# Mutating an antibody Fv against a DUF4019 domain-containing protein

The target was a DUF4019 domain-containing protein from a Gammaproteobacteria bacterium: MSVKCLKSGFAHICLFAAMFMLLACEKTLEVDPNEVAGSFYTHLKNKDFEAASQMLSEGILGTASRQRWIDFMANVQTDLGGLKNIRIRNVETNTVRAGRMFTFDVSGQYENGNSAETLTLFQSLSASDLEIVSYVVKANGLKAVVPY

The starting Fv (chains numbered sequentially, with H: for heavy, L: for light and no prefix for the target) was: VH: DVQLQESGPSLVKPSQTLSLTCSVTGDYNFNDWYSWIRKFPGNRLEYMGFVFGGFYYYYNPSLKSRISITRDTSKNQYYLDLNSVTTEDTATYYCANLRNVYWGQGTLVTVSA VL: DIVLTQSPATLSVTPGNSVSLSCRASQSVGERLHWYQQKSHESPRLLIKYGTEIASGIPSRFSGSGSGTDFTLSINSVETEDFGMYFCQQFFSSPDTFGGGTKLEIK

Co-folded model of the target and the binder:
Amino acid sequence: MSVKCLKSGFAHICLFAAMFMLLACEKTLEVDPNEVAGSFYTHLKNKDFEAASQMLSEGILGTASRQRWIDFMANVQTDLGGLKNIRIRNVETNTVRAGRMFTFDVSGQYENGNSAETLTLFQSLSASDLEIVSYVVKANGLKAVVPY
Amino acid sequence: DVQLQESGPSLVKPSQTLSLTCSVTGDYNFNDWYSWIRKFPGNRLEYMGFVFGGFYYYYNPSLKSRISITRDTSKNQYYLDLNSVTTEDTATYYCANLRNVYWGQGTLVTVSA
Amino acid sequence: DIVLTQSPATLSVTPGNSVSLSCRASQSVGERLHWYQQKSHESPRLLIKYGTEIASGIPSRFSGSGSGTDFTLSINSVETEDFGMYFCQQFFSSPDTFGGGTKLEIK
Repeated sequence: MSVKCLKSGFAHICLFAAMFMLLACEKTLEVDPNEVAGSFYTHLKNKDFEAASQMLSEGILGTASRQRWIDFMANVQTDLGGLKNIRIRNVETNTVRAGRMFTFDVSGQYENGNSAETLTLFQSLSASDLEIVSYVVKANGLKAVVPY
Repeated sequence: DVQLQESGPSLVKPSQTLSLTCSVTGDYNFNDWYSWIRKFPGNRLEYMGFVFGGFYYYYNPSLKSRISITRDTSKNQYYLDLNSVTTEDTATYYCANLRNVYWGQGTLVTVSA
Repeated sequence: DIVLTQSPATLSVTPGNSVSLSCRASQSVGERLHWYQQKSHESPRLLIKYGTEIASGIPSRFSGSGSGTDFTLSINSVETEDFGMYFCQQFFSSPDTFGGGTKLEIK
């Protein structure tokens, strides 16, 4: 009988006692990149910039603080008005040595303008989760500057 | 259980807009994914696009600017509009929730002069 | 677009025998591949998720294996209700694409 737990490296834990036999460990399903991207944009549409910021990777937060990213996301909608629609124009998938990259090119429609946006997700070889490693917004009338 | 039902005209003339409705019952996951897929004569399936949350959507580039997928949350309905149809758009059209893998029964649309 | 090539196009089998159906992708899709059954006049029915996981309510005679570019659907001891079309679908790269199908028919 093969038992797999969430997060790699816990096989030895699954060999313990009847207590672990009662914990059903299910095969971890790969996270859909559109689920992560869709959730991020849902937070932006709802102006829940704190929740959107919680999806940012450690790497992207190494370039600027979480608060600066929150301010940036809020200022995009100050400059362009509230977010109305997101159209995915292209999703490029690349396998690199460290994992997989998913690059979303999207068009954003805002109350007072349109944007071209790029959202990049990364899944390391050792992780089941996707995390945001890049978020770039370009639009006429945008005063907000990507934090760096 | 979630049930999906496609409805709309079975015959559409070339150059017109094909408009279909997907009615969803039993779905209490408000912000879920809804897709349109079509099956051509000869059994080739084509993924047309999706909408999530009524505002986040993807369209297959093969359909270019001809496609629109929208939602009416008050009726729990999803809509497909395909502009400027030709006889090559004759197919069985399905709406689906591919996340939880529910498919409608499909509706045949014939495009004929 | 990622091309999925299913083989054979038609597979004739006597009930009780076992079969294997192939789906090959033009590039790696990881484990992001589903298998469907579609009988005449019915909507597609999910059989196998993520290449290997049997879907809820599917008889244990169905199984899936493979990852990356090569996937196999196996039916152990085919029953008369199993005849119909079988499709694979990749959802690794947009747009999603489907294989051309394998028709399973009675010998």

All structures and mutation effects were inferred from computational predictions, and none was measured.

## H:R99H and L:T52W

H:R99H with L:T52W was a probable large impairment. H:R99 had formed a salt bridge with E35, and L:T52 had grazed K27, but the variant could not be placed reliably on the target. Histidine is shorter than arginine and mostly neutral, so losing the charge pair may have contributed.

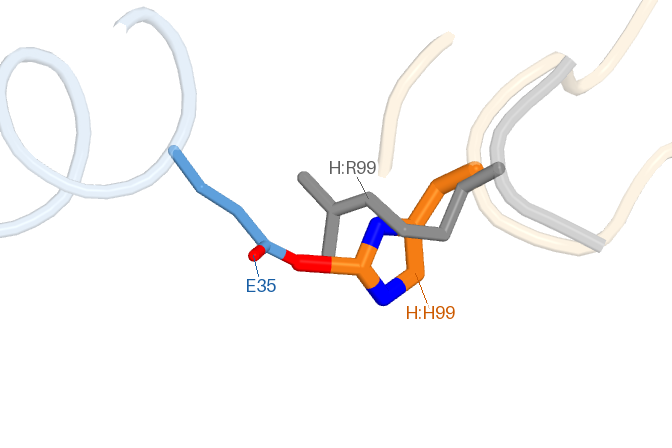
H:R99H near target E35, with the old side chain gray, the new one orange and the target's residues blue. In every panel, a dashed line is a polar contact in that particular model; the text follows the consensus of the predictions, so the two can differ.

## H:F52Y, H:Y57E and L:T52S

The H:F52Y, H:Y57E and L:T52S variant was predicted to bind about as well as the running best and was set aside. H:Y52 stayed against G38 and added a hydrogen bond to S39. H:E57 retained the backbone bonds to I86 and I88, gaining a hydrogen bond to N85 and a salt bridge to R87. L:S52 made no lasting contact. The added polar bonds brought no evident net benefit.

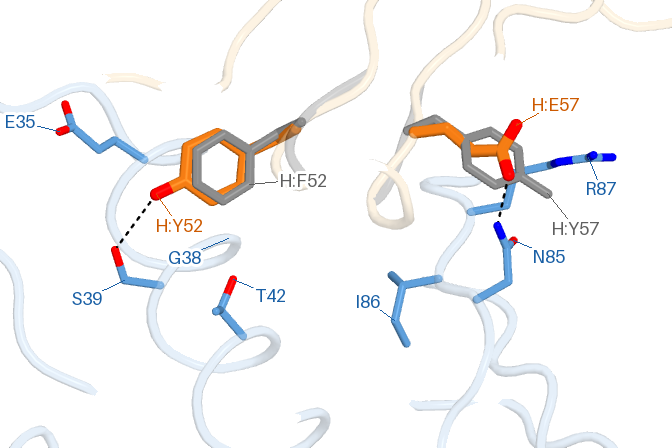
H:Y57E and H:F52Y with target G38, S39, N85 and R87.

## H:W33L, H:F52Y and H:Y56L

The set H:W33L, H:F52Y and H:Y56L outperformed the running best in the prediction and replaced it. H:L33 kept N34 but released E35, which H:Y52 now touched alongside G38. H:L56 held Y41, I86 and I88, giving up A37, G38 and a hydrogen bond to N34. Elsewhere, L:E31 gained a salt bridge to R100, and L:R32 stopped packing against E30. Leucine plausibly suited the hydrophobic patch around I86, although no mutation could be credited alone.

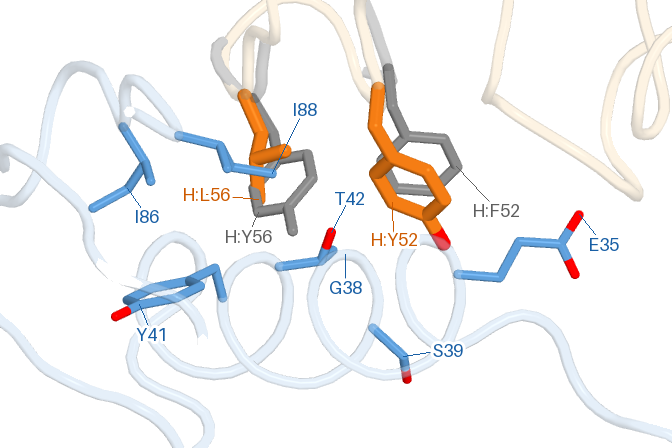
H:Y56L and H:F52Y with target E35, G38, Y41, I86 and I88.

## H:G54K and L:G30L

The H:G54K and L:G30L changes seemed to hurt predicted binding badly. The glycines had only brushed N85 and R100, respectively, and no dependable complex emerged without them. Either new side chain might have crowded the interface or restricted its loop's shape.

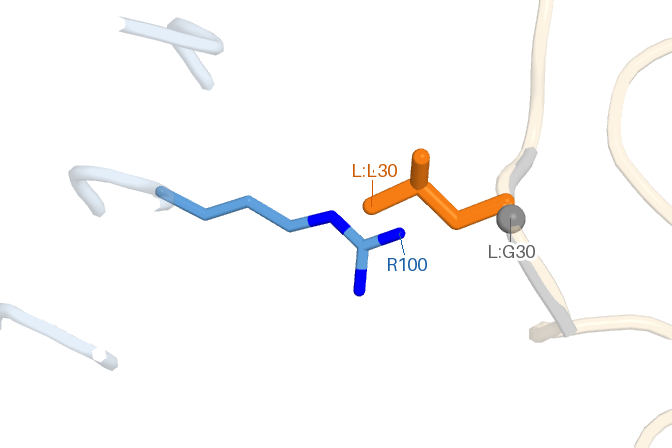
L:G30L near target R100, overlaid on the earlier design's pose.

## H:F55Y, H:L56F and H:Y58S

Combining H:F55Y, H:L56F and H:Y58S was a probable severe setback. H:Y55 gained a hydrogen bond to T42 but lost packing against Y41 and I86. H:F56 added A37 and G38, H:S58 still touched I88, and H:Y57 gained packing against I86 and R87. The contacts did not readily explain so large a decline, though serine offers I88 much less surface than tyrosine does.

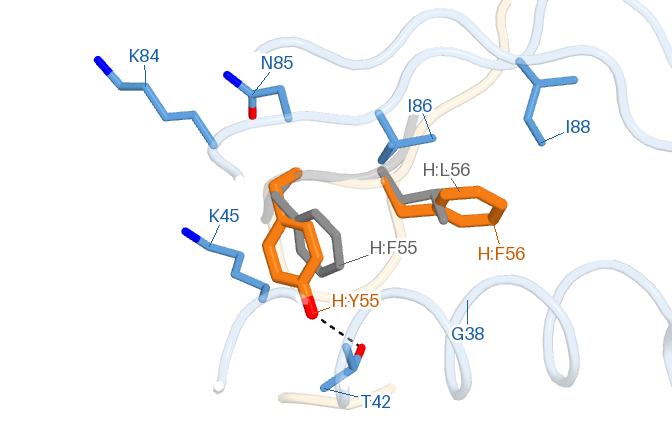
H:F55Y and H:L56F with target G38, T42, K45, I86 and I88.

## H:Y57M and H:Y59W

The H:Y57M and H:Y59W variant was predicted to bind more weakly than the running best. H:M57 preserved the packing against N85 and the backbone bonds to I86 and I88, while H:W59 lay against R87 as tyrosine had. These unchanged contacts left the loss unexplained.

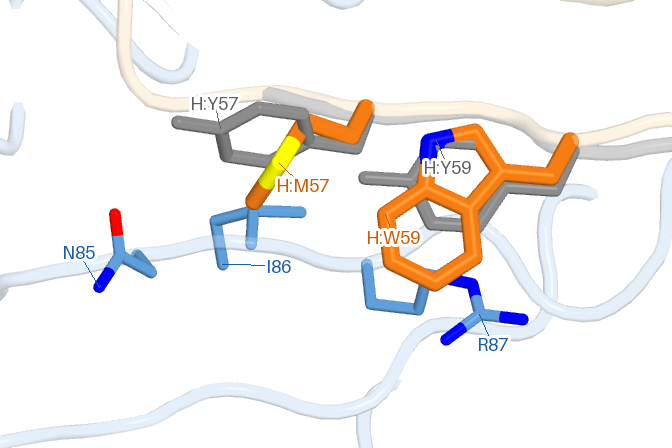
H:Y57M and H:Y59W with target N85, I86 and R87.

## H:F50Y, L:R32L and L:F92W

The set H:F50Y, L:R32L and L:F92W fell far below the running best in the prediction, and its placement was uncertain. Previously, H:F50 had touched N34 and I88, L:R32 had paired with E30, and L:F92 had met T93 through packing and a backbone hydrogen bond. Either the lost charge or the larger aromatics could have been responsible.

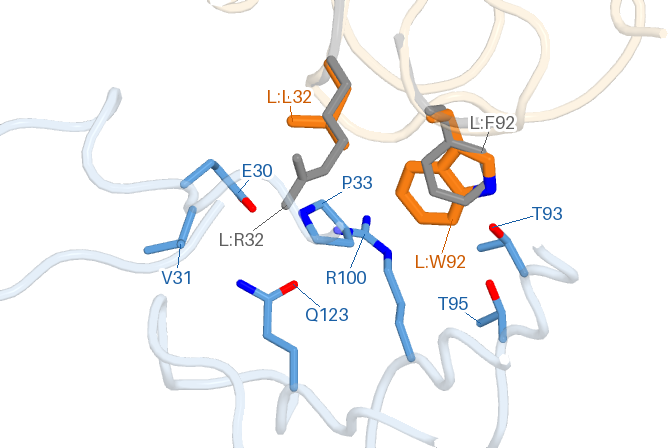
L:R32L and L:F92W near target E30, T93 and R100, overlaid on the earlier pose.

## H:Y57E and L:S94M

The H:Y57E and L:S94M changes seemed to help predicted binding, and both were carried forward. H:E57 traded packing against N85 for a hydrogen bond and kept its backbone bonds. L:M94 rested against V91, which serine had scarcely reached. Methionine's longer, nonpolar side chain suits a valine surface, and H:Y57E had appeared in a neutral variant, which suggested, without proving, that L:S94M contributed.

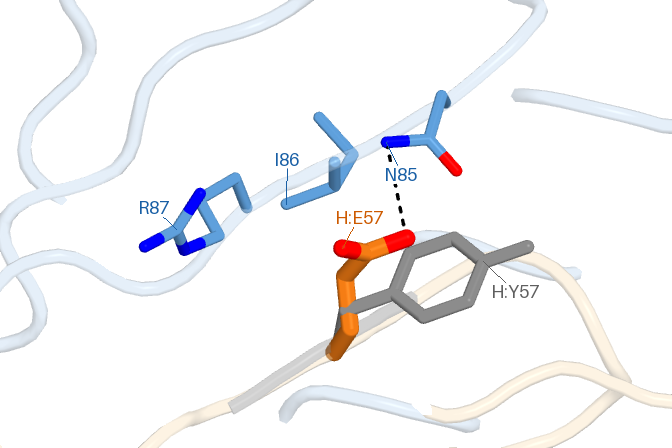
H:Y57E with target N85, I86 and R87.

## L:R32V and L:Y50H

L:R32V with L:Y50H was a probable major impairment, yielding no trustworthy arrangement. L:R32 had formed a salt bridge with E30, while L:Y50 had lain against L29 and E30 and hydrogen-bonded to the latter's backbone. Valine has no charge and histidine has less reach than tyrosine, so both holds on E30 may have suffered.

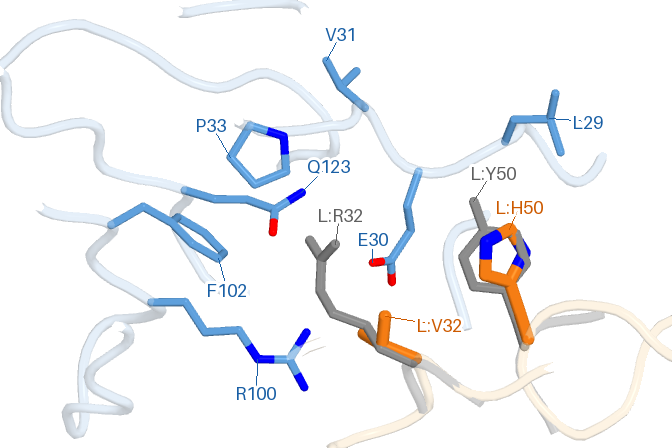
L:R32V and L:Y50H near target L29, E30 and R100, overlaid on the earlier pose.

## H:F55H and H:Y58T

The H:F55H and H:Y58T variant was expected to bind far more weakly than the running best. H:F55 had nestled among Y41, T42, K45, N85 and I86, and H:Y58 against I88. The new contacts could not be assigned reliably, but smaller, polar side chains may have covered these surfaces poorly.

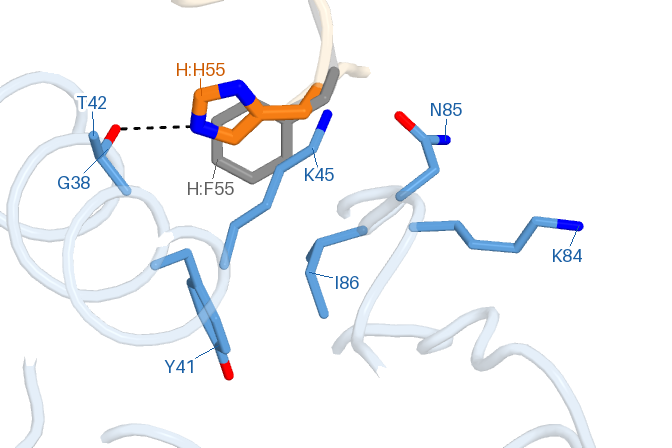
H:F55H with target Y41, T42, K45, N85 and I86.

## H:F55V and L:R32T

The pair H:F55V and L:R32T greatly underperformed the running best in the prediction, with no convincing binding geometry. It removed both the ring beside Y41 and the arginine paired with E30. This variant alone could not separate the two effects, although both earlier replacements of L:R32 had also accompanied steep declines.

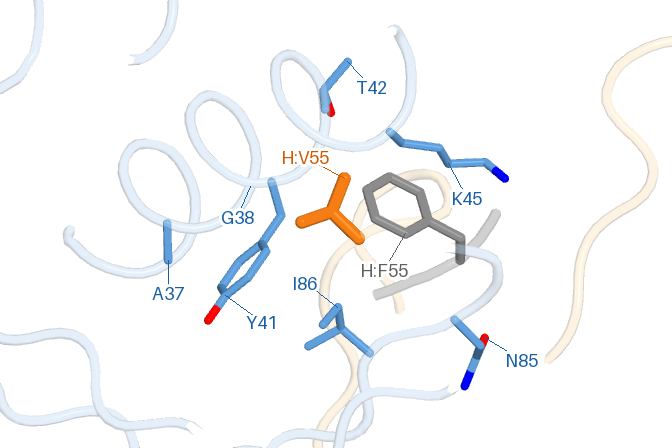
H:F55V near target Y41, T42, K45 and I86, overlaid on the earlier pose.

## H:G54D and H:F55V

The H:G54D and H:F55V changes seemed to help predicted binding and gave a new running best. Where glycine had lacked a stable partner, H:D54 engaged K45 through packing, a backbone hydrogen bond and a salt bridge. H:V55 kept Y41, T42, K45 and the backbone bond to I86, exchanging packing against N85 and I86 for L83. Nearby, H:Y52 gained S39, H:L56 traded Y41 for A37, and H:D32 approached the like-charged E35.

Charge complementarity with K45 could explain why aspartate fared well at H:54 when the lysine variant had not. Valine's acceptability here also cast suspicion on L:R32T in the preceding variant.

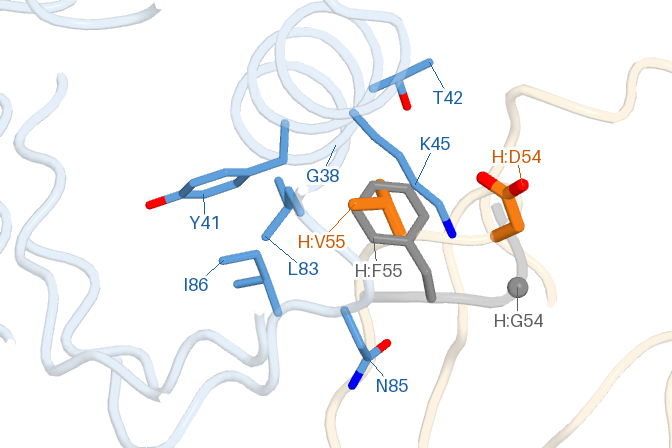
H:F55V and H:G54D with target Y41, T42, K45, L83 and I86.

## H:F50H and L:K49Y

H:F50H with L:K49Y was a probable impairment. H:H50 kept N34 but lost I88. Framework position L:49, previously without a consistent partner, now touched L29, and L:E53 gained a salt bridge to K27. The lost hydrophobic contact may have outweighed these additions.

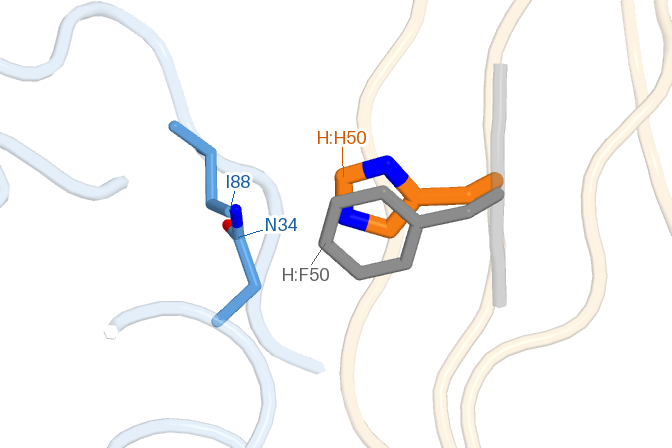
H:F50H with target N34 and I88.

## H:F50Q, H:Y52H and L:R32L

The H:F50Q, H:Y52H and L:R32L variant was predicted to bind much more weakly and could not be positioned with confidence. H:F50 had covered N34 and I88, and H:Y52 had covered E35, G38 and S39, so packing may have suffered. L:R32 by now merely sat near the like-charged R100, so a broken E30 salt bridge could not explain this decline.

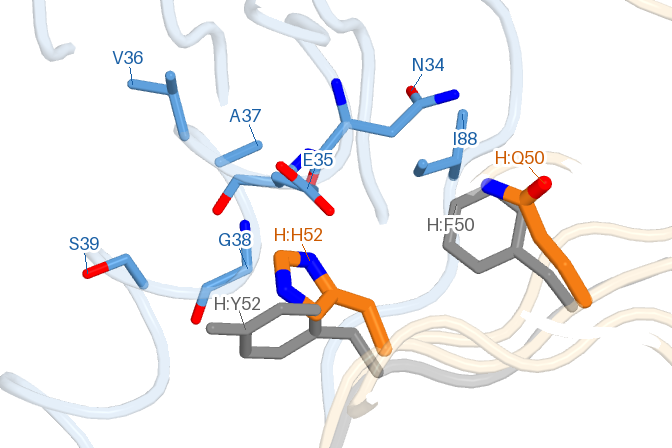
H:Y52H and H:F50Q near target N34, E35, G38, S39 and I88, overlaid on the earlier pose.

## H:Y52H and H:Y59T

The pair H:Y52H and H:Y59T trailed the running best by a wide predicted margin. H:H52 retained E35 and G38 but lost S39, and H:T59 no longer reached R87. Both tyrosines' length and broad rings may have been needed to span these gaps.

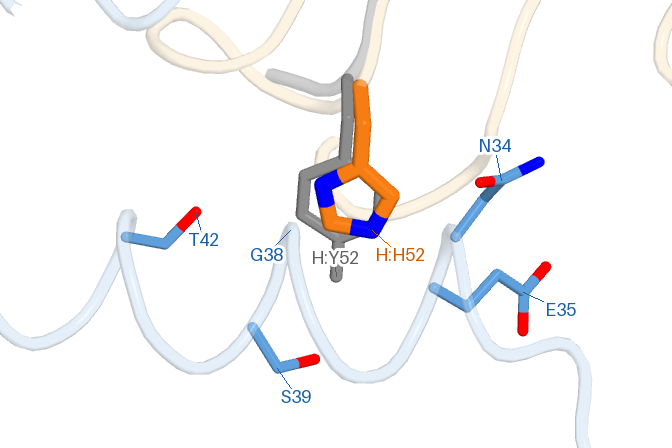
H:Y52H with target E35, G38 and S39.

## H:Y58D, H:R99H and L:M94V

The H:Y58D, H:R99H and L:M94V changes seemed to hurt predicted binding severely, leaving the complex poorly defined. H:Y58 had touched I88, L:M94 had touched I88 and V91, and H:R99 had lain against E35 while forming a salt bridge with target D32. Plausible costs included a negative charge beside I88, reduced hydrophobic reach and an unpaired acidic patch.

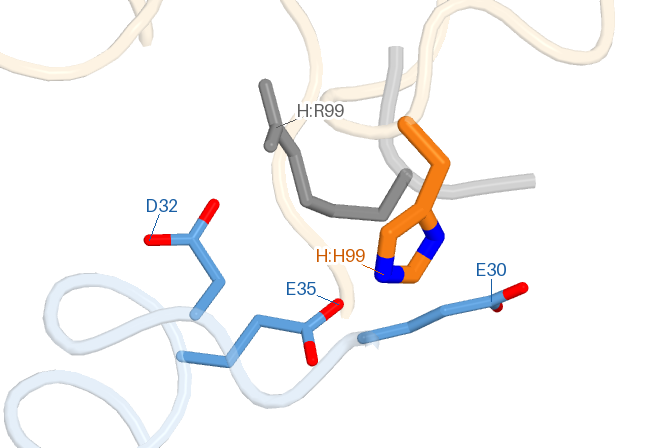
H:R99H near target E30, D32 and E35, overlaid on the earlier pose.

## The resulting design

The overall best carried H:W33L, H:F52Y, H:G54D, H:F55V, H:Y56L, H:Y57E and L:S94M. It was predicted to be far better than the start, with a confidently modelled interface.

Its sequence was: VH: DVQLQESGPSLVKPSQTLSLTCSVTGDYNFNDLYSWIRKFPGNRLEYMGFVYGDVLEYYNPSLKSRISITRDTSKNQYYLDLNSVTTEDTATYYCANLRNVYWGQGTLVTVSA VL: DIVLTQSPATLSVTPGNSVSLSCRASQSVGERLHWYQQKSHESPRLLIKYGTEIASGIPSRFSGSGSGTDFTLSINSVETEDFGMYFCQQFFSMPDTFGGGTKLEIK

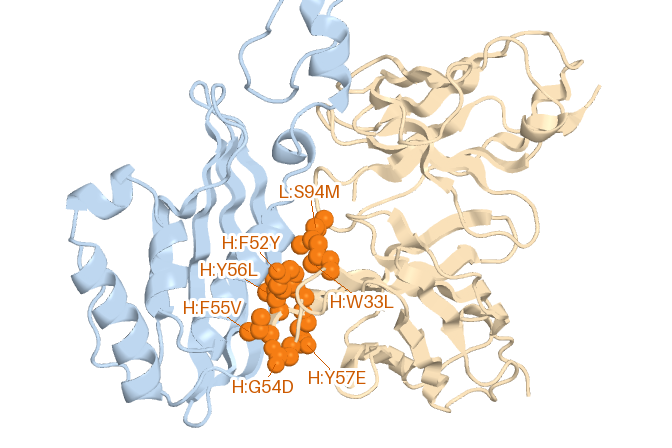
The whole final complex, with the target pale blue, the binder pale orange and side chains that differ from the start as orange spheres.

## What the target wanted from a binder

The predictions favored an interface centered on the second heavy-chain binding loop, with backbone hydrogen bonds from H:55 and H:57 to the target's I86–I88 strand. Nonpolar packing surrounded these bonds: aliphatic H:V55, H:L56 and L:M94, and aromatic H:F50 and H:Y58. H:L33 and H:Y52 covered the helix around E35, and H:Y59 lay against R87.

The favored charges were acids at H:54, H:57 and L:31, facing K45, R87 and R100, and arginine at H:99, facing target D32 and E35. The predictions also favored keeping L:Y50, L:F92 and especially L:R32, although the final contacts did not explain that arginine's value.

They disfavored lysine at H:54, histidine at H:52 or H:99, more polar residues at H:50 and small polar ones at H:58. Because every variant combined mutations, each of these single-position preferences remained an inference.